# Changing side chains on a minibinder against a bacterial phosphatase

The target is a low molecular weight protein-tyrosine-phosphatase from Bacillaceae, or possibly one domain of it.

Target sequence: MKKVLFVSSGGICRAPIAEAVLNEICKNEGINVDVDSAATSDWHIGDFPHEDTVELLAKKKIALKEKESRKVEAEDLEDFDYILAMDAETLGELHRLAGMREAGMMARLLDFAEDLKEDDIPDPYITGEFDKAFDLITVGCEHFIRKMKKNRLLR

Starting binder, 90 residues: GMEEYFEELFRLLERHGVDGERVREILEKHSRAFRRTRDRRELQREHDRLLRDMNELLAEEGFADDEELLEEVAHIIMRLYPELKEELAQ

Computed backbone of the complex, before any changes:
Amino acid sequence: MKKVLFVSSGGICRAPIAEAVLNEICKNEGINVDVDSAATSDWHIGDFPHEDTVELLAKKKIALKEKESRKVEAEDLEDFDYILAMDAETLGELHRLAGMREAGMMARLLDFAEDLKEDDIPDPYITGEFDKAFDLITVGCEHFIRKMKKNRLLR
Amino acid sequence: GMEEYFEELFRLLERHGVDGERVREILEKHSRAFRRTRDRRELQREHDRLLRDMNELLAEEGFADDEELLEEVAHIIMRLYPELKEELAQ
Repeated sequence: MKKVLFVSSGGICRAPIAEAVLNEICKNEGINVDVDSAATSDWHIGDFPHEDTVELLAKKKIALKEKESRKVEAEDLEDFDYILAMDAETLGELHRLAGMREAGMMARLLDFAEDLKEDDIPDPYITGEFDKAFDLITVGCEHFIRKMKKNRLLR
Repeated sequence: GMEEYFEELFRLLERHGVDGERVREILEKHSRAFRRTRDRRELQREHDRLLRDMNELLAEEGFADDEELLEEVAHIIMRLYPELKEELAQ
């Protein structure tokens, strides 16, 4: 079973949305994956998903595990098969954490959605635009799954 | 404390021409709510709502596309949070 880790700076908005969305896609398609989320910064460690994240996913009828945000650890980079950052800054932090260590595939989620103009998912904590983040995340997750199935990397 | 960050936020928004009465109303509402919080989850919810209310105000006042202002507001509110968490732990 493949393991996927979504990582964002704060870990309470984008990464939990991505975790919930990928779980929903995989449930609907009968794909077994182990999905988690984590943060690169300390600001929200121990916090639960942002209230607007909870409200958005409830409106979309997508299940969300209400769990505490955790800091990404170097061990995560070895344990997860895919480590998907919400933006370039977070990806850079993951590369610095990894150093010369053997790690899973690290990329931005939207790297899989080459037809989009956006390379990064804006932080709705700053922008207030949770629906926009959700839409971009959904497209990214759909492309990720399609690419992994095409390459026979998921079962 | 909290008062320092609220004053910083008020001055920032006043300089940009945001309605000071509306800003004060939001800050007073949240000041009272923060003093009543009893645990970490209540504190987080109230902190999240402060940010939501400020983003809504900024959008209503025509600043939804002012990325620099949105970032400055979010950063002030973000810096407030560790201090509120520390006070709650005491």

The site on the target takes in a loop from Trp43 to His50, an acidic helical patch of Glu51, Asp52 and Glu55, and a more hydrophobic stretch around Tyr125 and Ile126. The binder faces it with helices 3 and 4.

All structures and binding effects here are computed; none is measured. A script chooses the changes to the binder, and each mutant is built on and compared with the best design so far, the template.

## Glutamate 71 to isoleucine

Binder Glu71, on helix 4, only grazes target Ile126. Replacing it with isoleucine is predicted to be neutral, and the template stays. The new side chain makes the same glancing contact, probably burying too little surface to profit from a hydrophobic partner.

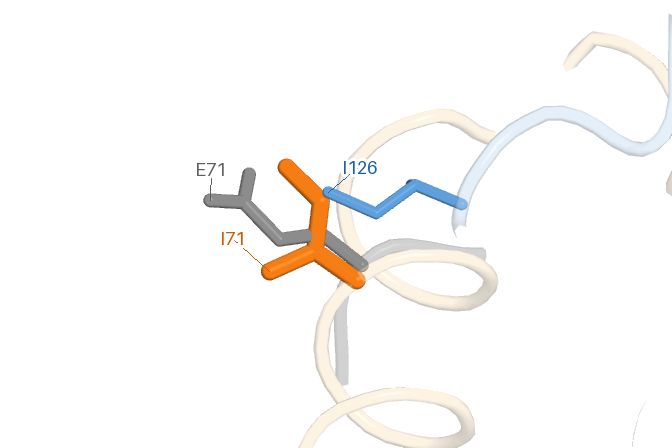
Glutamate 71 to isoleucine beside target Ile126, with the old side chain gray, the new one orange and the target blue. Only one of the repeated predictions is pictured each time, with dashes for its possible hydrogen bonds; the description keeps to bonds found in a majority of the models.

## Threonine 37 to valine, asparagine 55 to glutamine, glutamate 56 to arginine

Binder Asn55, on helix 3, brushes the target from Tyr125 to Gly128, while its neighbor Glu56 and the loop residue Thr37 make no lasting contact. Together the changes are predicted to be beneficial, and all three enter the template.

Gln55 hydrogen-bonds to the backbone of target Tyr125, and binder Ala74 now rests against that tyrosine. Val37 and Arg56 remain off the interface. Glutamine's extra methylene plausibly brings the amide within reach, though its contribution cannot be separated from the others.

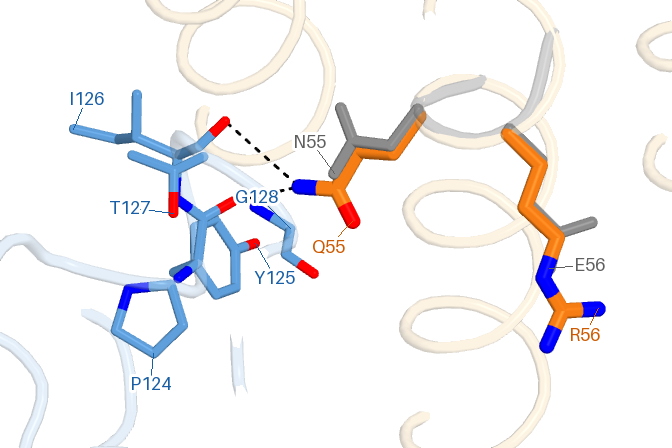
Asparagine 55 to glutamine and glutamate 56 to arginine, with target Pro124 through Gly128.

## Arginine 40 to tyrosine, aspartate 48 to leucine, methionine 78 to leucine

Binder Arg40 forms a salt bridge with target Asp47 and a hydrogen bond to the Ile45 backbone. Binder Asp48 meets target His50 and bonds to the Glu51 backbone, while Met78 lies against target Trp43 and Tyr125. This mutant is predicted to weaken binding greatly. It cannot be placed reliably on the target. Losing two polar anchors is a plausible cause, but no single change can be blamed.

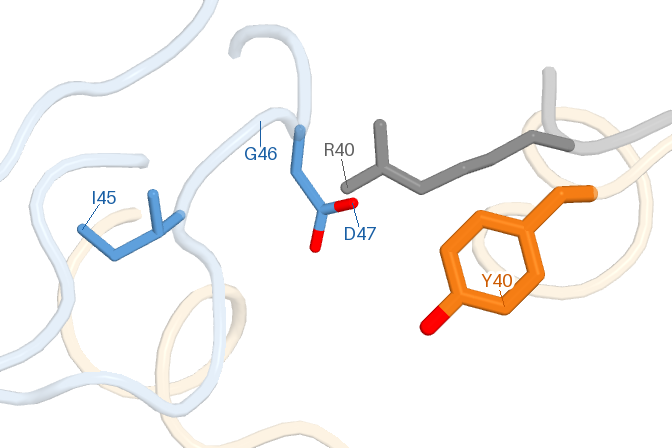
Arginine 40 to tyrosine, overlaid on the template's pose, with target Ile45, Gly46 and Asp47.

## Arginine 49 to phenylalanine, glutamine 55 to leucine, lysine 85 to alanine

Binder Arg49 pairs with target Glu51, while Gln55 and Lys85 bond to the target backbone at Tyr125 and Trp43, respectively. By the score, the mutant is far inferior. The binder sits differently, with Phe49 and Leu55 disengaged and Ala85 against target Asp111. None of the new side chains can donate a hydrogen bond, which may be why the earlier pose is lost.

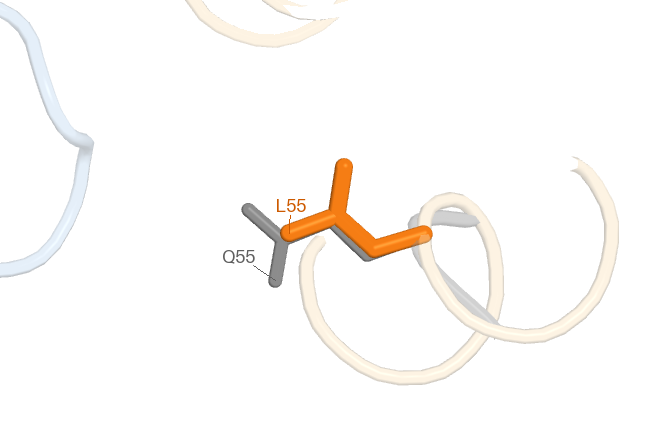
Glutamine 55 to leucine, with the old binder overlaid on the new pose and no target residue near enough to draw.

## Glutamine 44 to lysine

Binder Gln44 lies across target Asp47 and Phe48, hydrogen-bonding to the Phe48 backbone. Lysine is predicted to be deleterious. It keeps those contacts and adds a bond to the target's Pro49 backbone, but binder Arg40 loses its bond to target Ile45, and packing around target Glu51 rearranges. The longer, charged side chain may unsettle its neighbors, offsetting the extra bond.

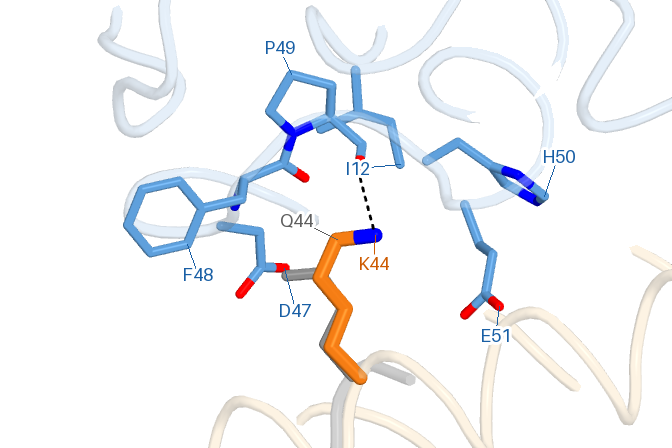
Glutamine 44 to lysine, with target Ile12 and Asp47 through Glu51.

## Glutamate 71 to glutamine

Binder Glu71 still has just its light contact with target Ile126. The amide is predicted to weaken binding substantially. Gln71 has no stable partner and the pose shifts: binder Arg40 and Gln44 lose their bonds to the target backbone, while binder Arg45 and His47 pick up target Glu51 and Tyr125. Since isoleucine also removes the charge and is tolerated, the local chemistry does not explain this result.

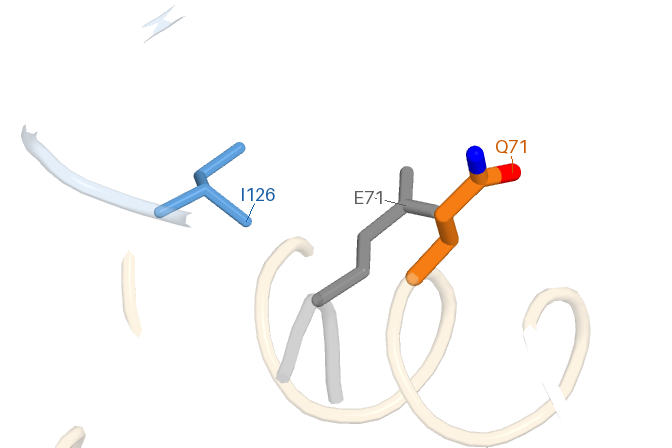
Glutamate 71 to glutamine, with target Ile126.

## Aspartate 48 to histidine

Binder Asp48 sits against target His50 and bonds to the backbone of target Glu51. Histidine here is predicted to be strongly deleterious. It still touches His50, but the backbone bond disappears, as do binder Arg49's packing and Arg52's salt bridge with target Glu51. Binder His47 gains contact with target Tyr125. A compact carboxylate probably suits the backbone at the start of the target helix better than a bulky ring does.

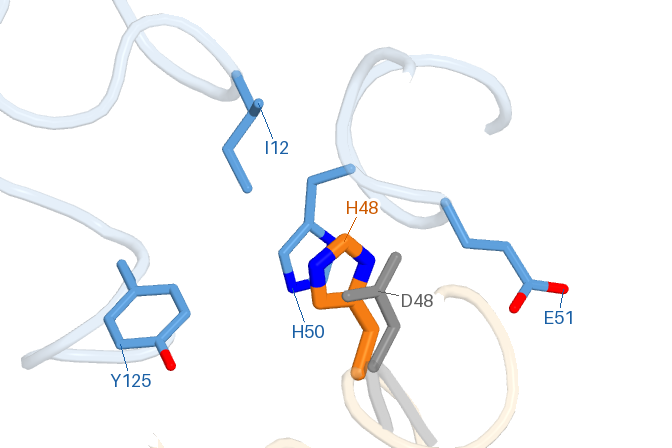
Aspartate 48 to histidine, with target Ile12, His50, Glu51 and Tyr125.

## Methionine 78 to proline

On helix 4, binder Met78 spans target Trp43 and Tyr125. Proline is predicted to strengthen binding, and this mutant becomes the template.

Pro78 itself only skims Tyr125. On helix 3, binder Arg40 trades target Ile45 and Asp47 for Gly46 and Glu68, and binder Arg45 gains a salt bridge to target Glu51 as Arg52 loses one. Proline often bends a helix, so it may alter how the whole binder sits, but its own contacts do not account for the gain.

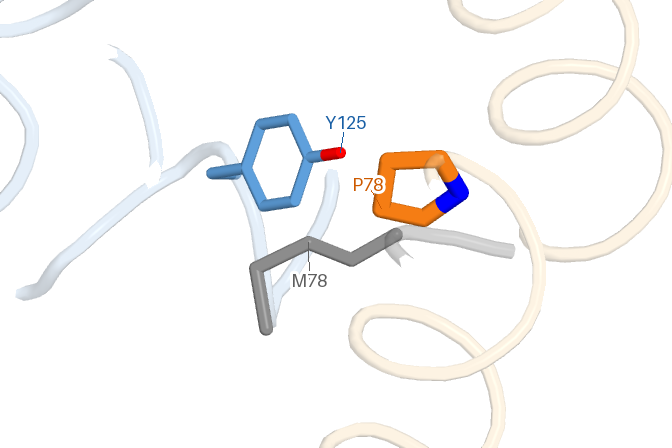
Methionine 78 to proline near target Tyr125, with the old binder overlaid on the new pose.

## Arginine 40 to isoleucine

Binder Arg40 now bonds to the target's Gly46 backbone and pairs with its Glu68. The isoleucine mutant is far inferior by the score. Ile40 makes no lasting contact, and binder Arg45 loses its bridge to target Glu51. This position seems to need a long, positive hydrogen-bond donor to reach the acidic surface.

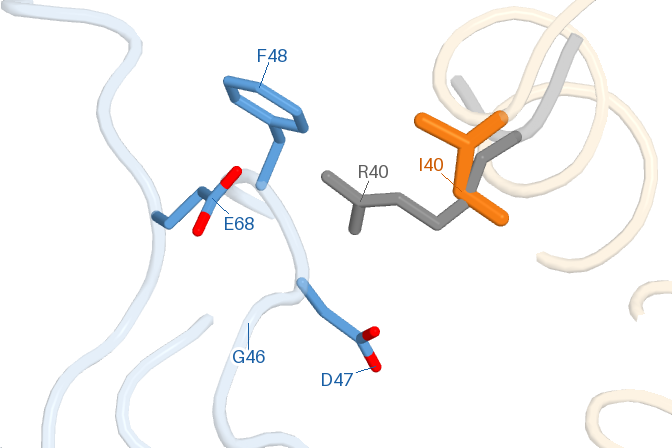
Arginine 40 to isoleucine, with target Gly46, Asp47, Phe48 and Glu68.

## Leucine 51 to isoleucine

Binder Leu51, on helix 3, rests against target Tyr125. Its isomer is predicted to weaken binding sharply, and no dependable pose emerges. Branching at the beta carbon may spoil the fit and is less favorable in a helix, though there are no contacts to confirm this.

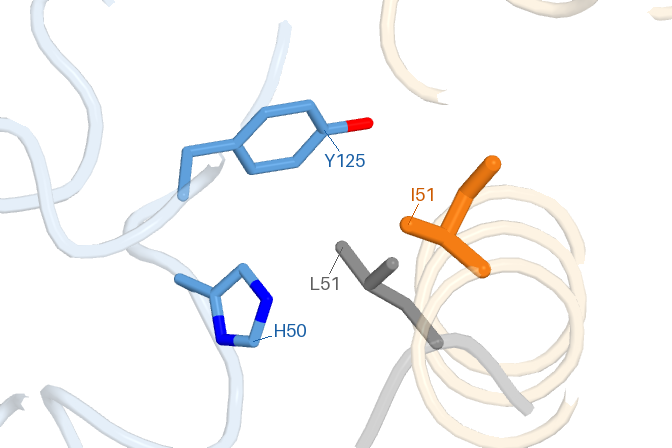
Leucine 51 to isoleucine, with target His50 and Tyr125.

## Leucine 51 to methionine

The same leucine against target Tyr125 becomes an unbranched methionine. This is predicted to be highly deleterious. Met51 keeps the tyrosine contact, while binder Ala74 leaves target Ile126 and binder Pro78 meets target His44. Taken with isoleucine, this suggests that leucine's particular shape matters beyond its hydrophobicity.

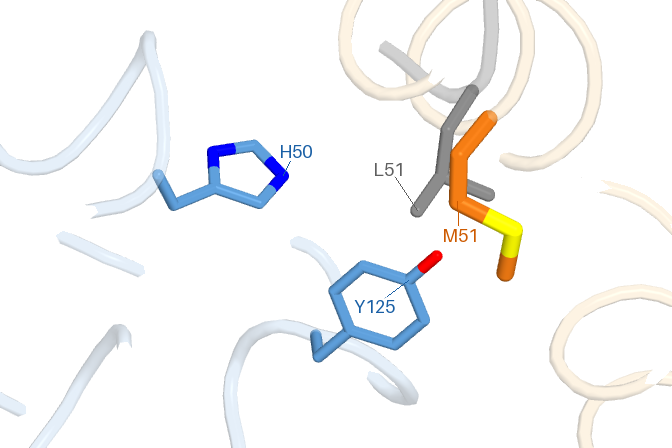
Leucine 51 to methionine, with target His50 and Tyr125.

## Glutamine 44 to tyrosine

Binder Gln44 still covers target Asp47 and Phe48 and bonds to the latter's backbone. With tyrosine, predicted binding is much weaker, and the binder's placement becomes uncertain. The ring is probably too large and rigid for a spot where even flexible lysine carries a cost.

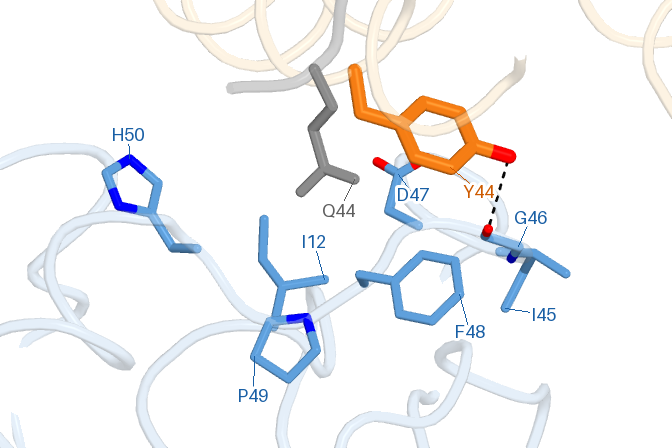
Glutamine 44 to tyrosine, with target Ile12 and Ile45 through His50.

## Arginine 41 to leucine, glutamine 44 to isoleucine, leucine 51 to glutamate

Binder Arg41 leans on target Phe48 and pairs with target Glu66. Gln44 holds target Asp47 and Phe48, and Leu51 touches target Tyr125. The combination is predicted to be severely deleterious, leaving no trustworthy pose. Positions 44 and 51 are already sensitive on their own, so this says little about Arg41.

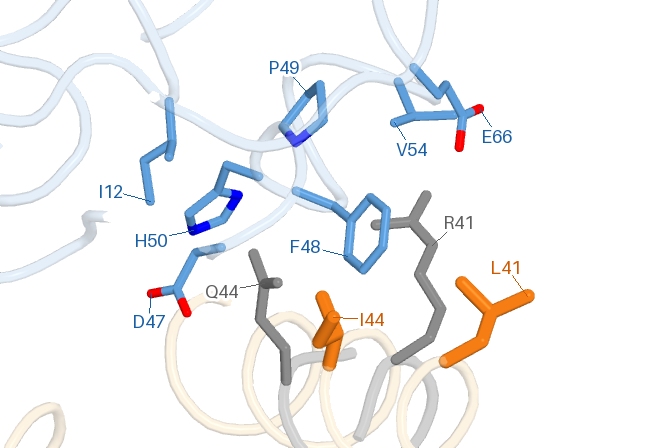
Glutamine 44 to isoleucine and arginine 41 to leucine, overlaid on the template's pose, with target residues including Asp47, Phe48 and Glu66.

## Proline 82 to glutamine

Binder Pro82, on helix 4, touches target Trp43 in the starting design but has no consistent partner in the current template. The glutamine mutant is superior by the score and is carried forward.

Gln82 lies against Trp43. Binder Arg40 returns from target Gly46 and Glu68 to Ile45 and Asp47, and binder His47 bonds to target Tyr125, although binder Arg45 loses its packing against target Glu51. Glutamine offers more reach and restores a backbone NH to the helix, and either could help.

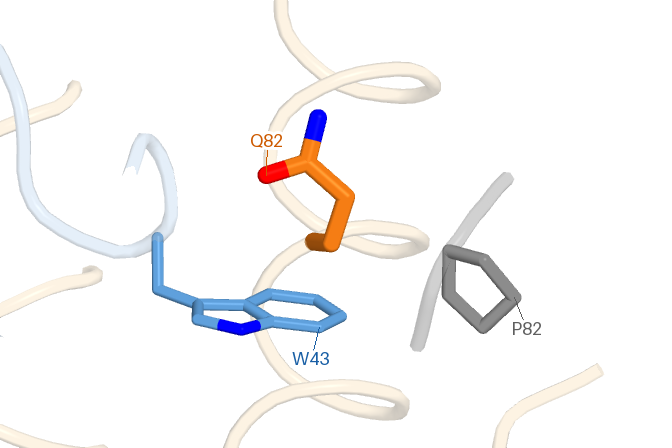
Proline 82 to glutamine beside target Trp43, with the old binder overlaid on the new pose.

## Valine 23 to alanine

Binder Val23 is on helix 2, outside the interface. Trimming it is predicted to be neutral, so the template keeps valine. Ala23 likewise has no target partner, which probably explains the tolerance. Binder Arg49 loses its packing against target Glu51 at no evident cost.

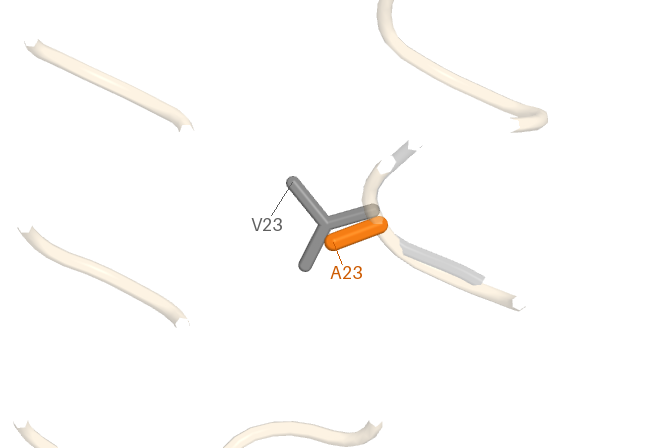
Valine 23 to alanine, with no target residue near enough to draw.

## Arginine 52 to lysine

Binder Arg52 lies against target Glu51 and forms salt bridges with it, Asp52 and Glu55. Lysine is predicted to weaken binding greatly. It retains target Asp52 and Glu55 but loses Glu51, against which binder Arg49 also stops packing. Arginine's broad guanidinium group probably spans the acidic patch in a way a single ammonium group cannot.

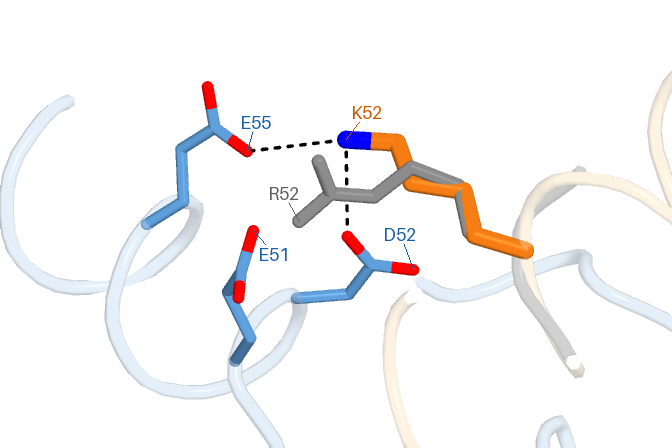
Arginine 52 to lysine, with target Glu51, Asp52 and Glu55.

## The resulting design

The best design is the template that emerges from proline 82 to glutamine, carrying Val37, Gln55, Arg56, Pro78 and Gln82. It is far superior to the start by the score, and its interface is predicted with confidence.

Final sequence: GMEEYFEELFRLLERHGVDGERVREILEKHSRAFRRVRDRRELQREHDRLLRDMQRLLAEEGFADDEELLEEVAHIIPRLYQELKEELAQ

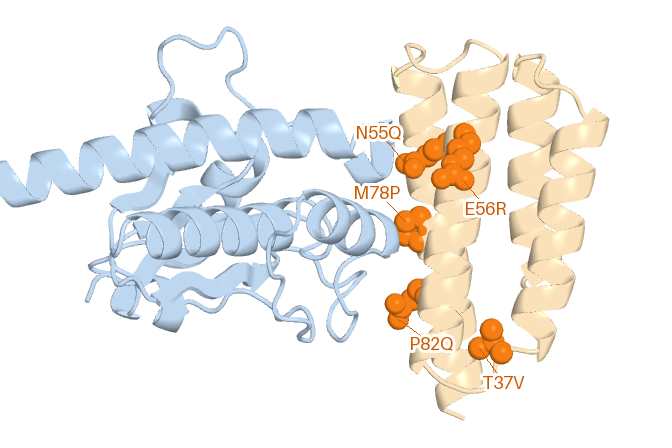
The final complex, with the target pale blue, the binder pale orange and the side chains that differ from the start as orange spheres.

## What this target wants

On binder helix 3, the predictions favor positive side chains facing the target's acids: Arg40 toward target Asp47, and Arg52 across target Glu51, Asp52 and Glu55. They also favor polar groups sized to reach the target backbone, with binder Gln44, Asp48 and Gln55 bonding to target Phe48, Glu51 and Tyr125, respectively. Leucine is the preferred side chain at position 51, against target Tyr125. Binder Arg41 and Arg49 add contacts with target Phe48 and Glu51, but like Gln55 they are tested only in combination.

On helix 4, the favored design places compact Ala74 and Pro78 against target Tyr125, with Pro78 and Gln82 meeting target Trp43. Binder Tyr81 and Lys85 add hydrogen bonds to target Asp47 and the Trp43 backbone, though their individual worth is untested.

The predictions argue against hydrophobic or bulky replacements for the polar anchors of helix 3. They also warn against assuming that a conservative change is safe: isoleucine or methionine at binder position 51, lysine at 52 and glutamine at 71 all carry large predicted costs.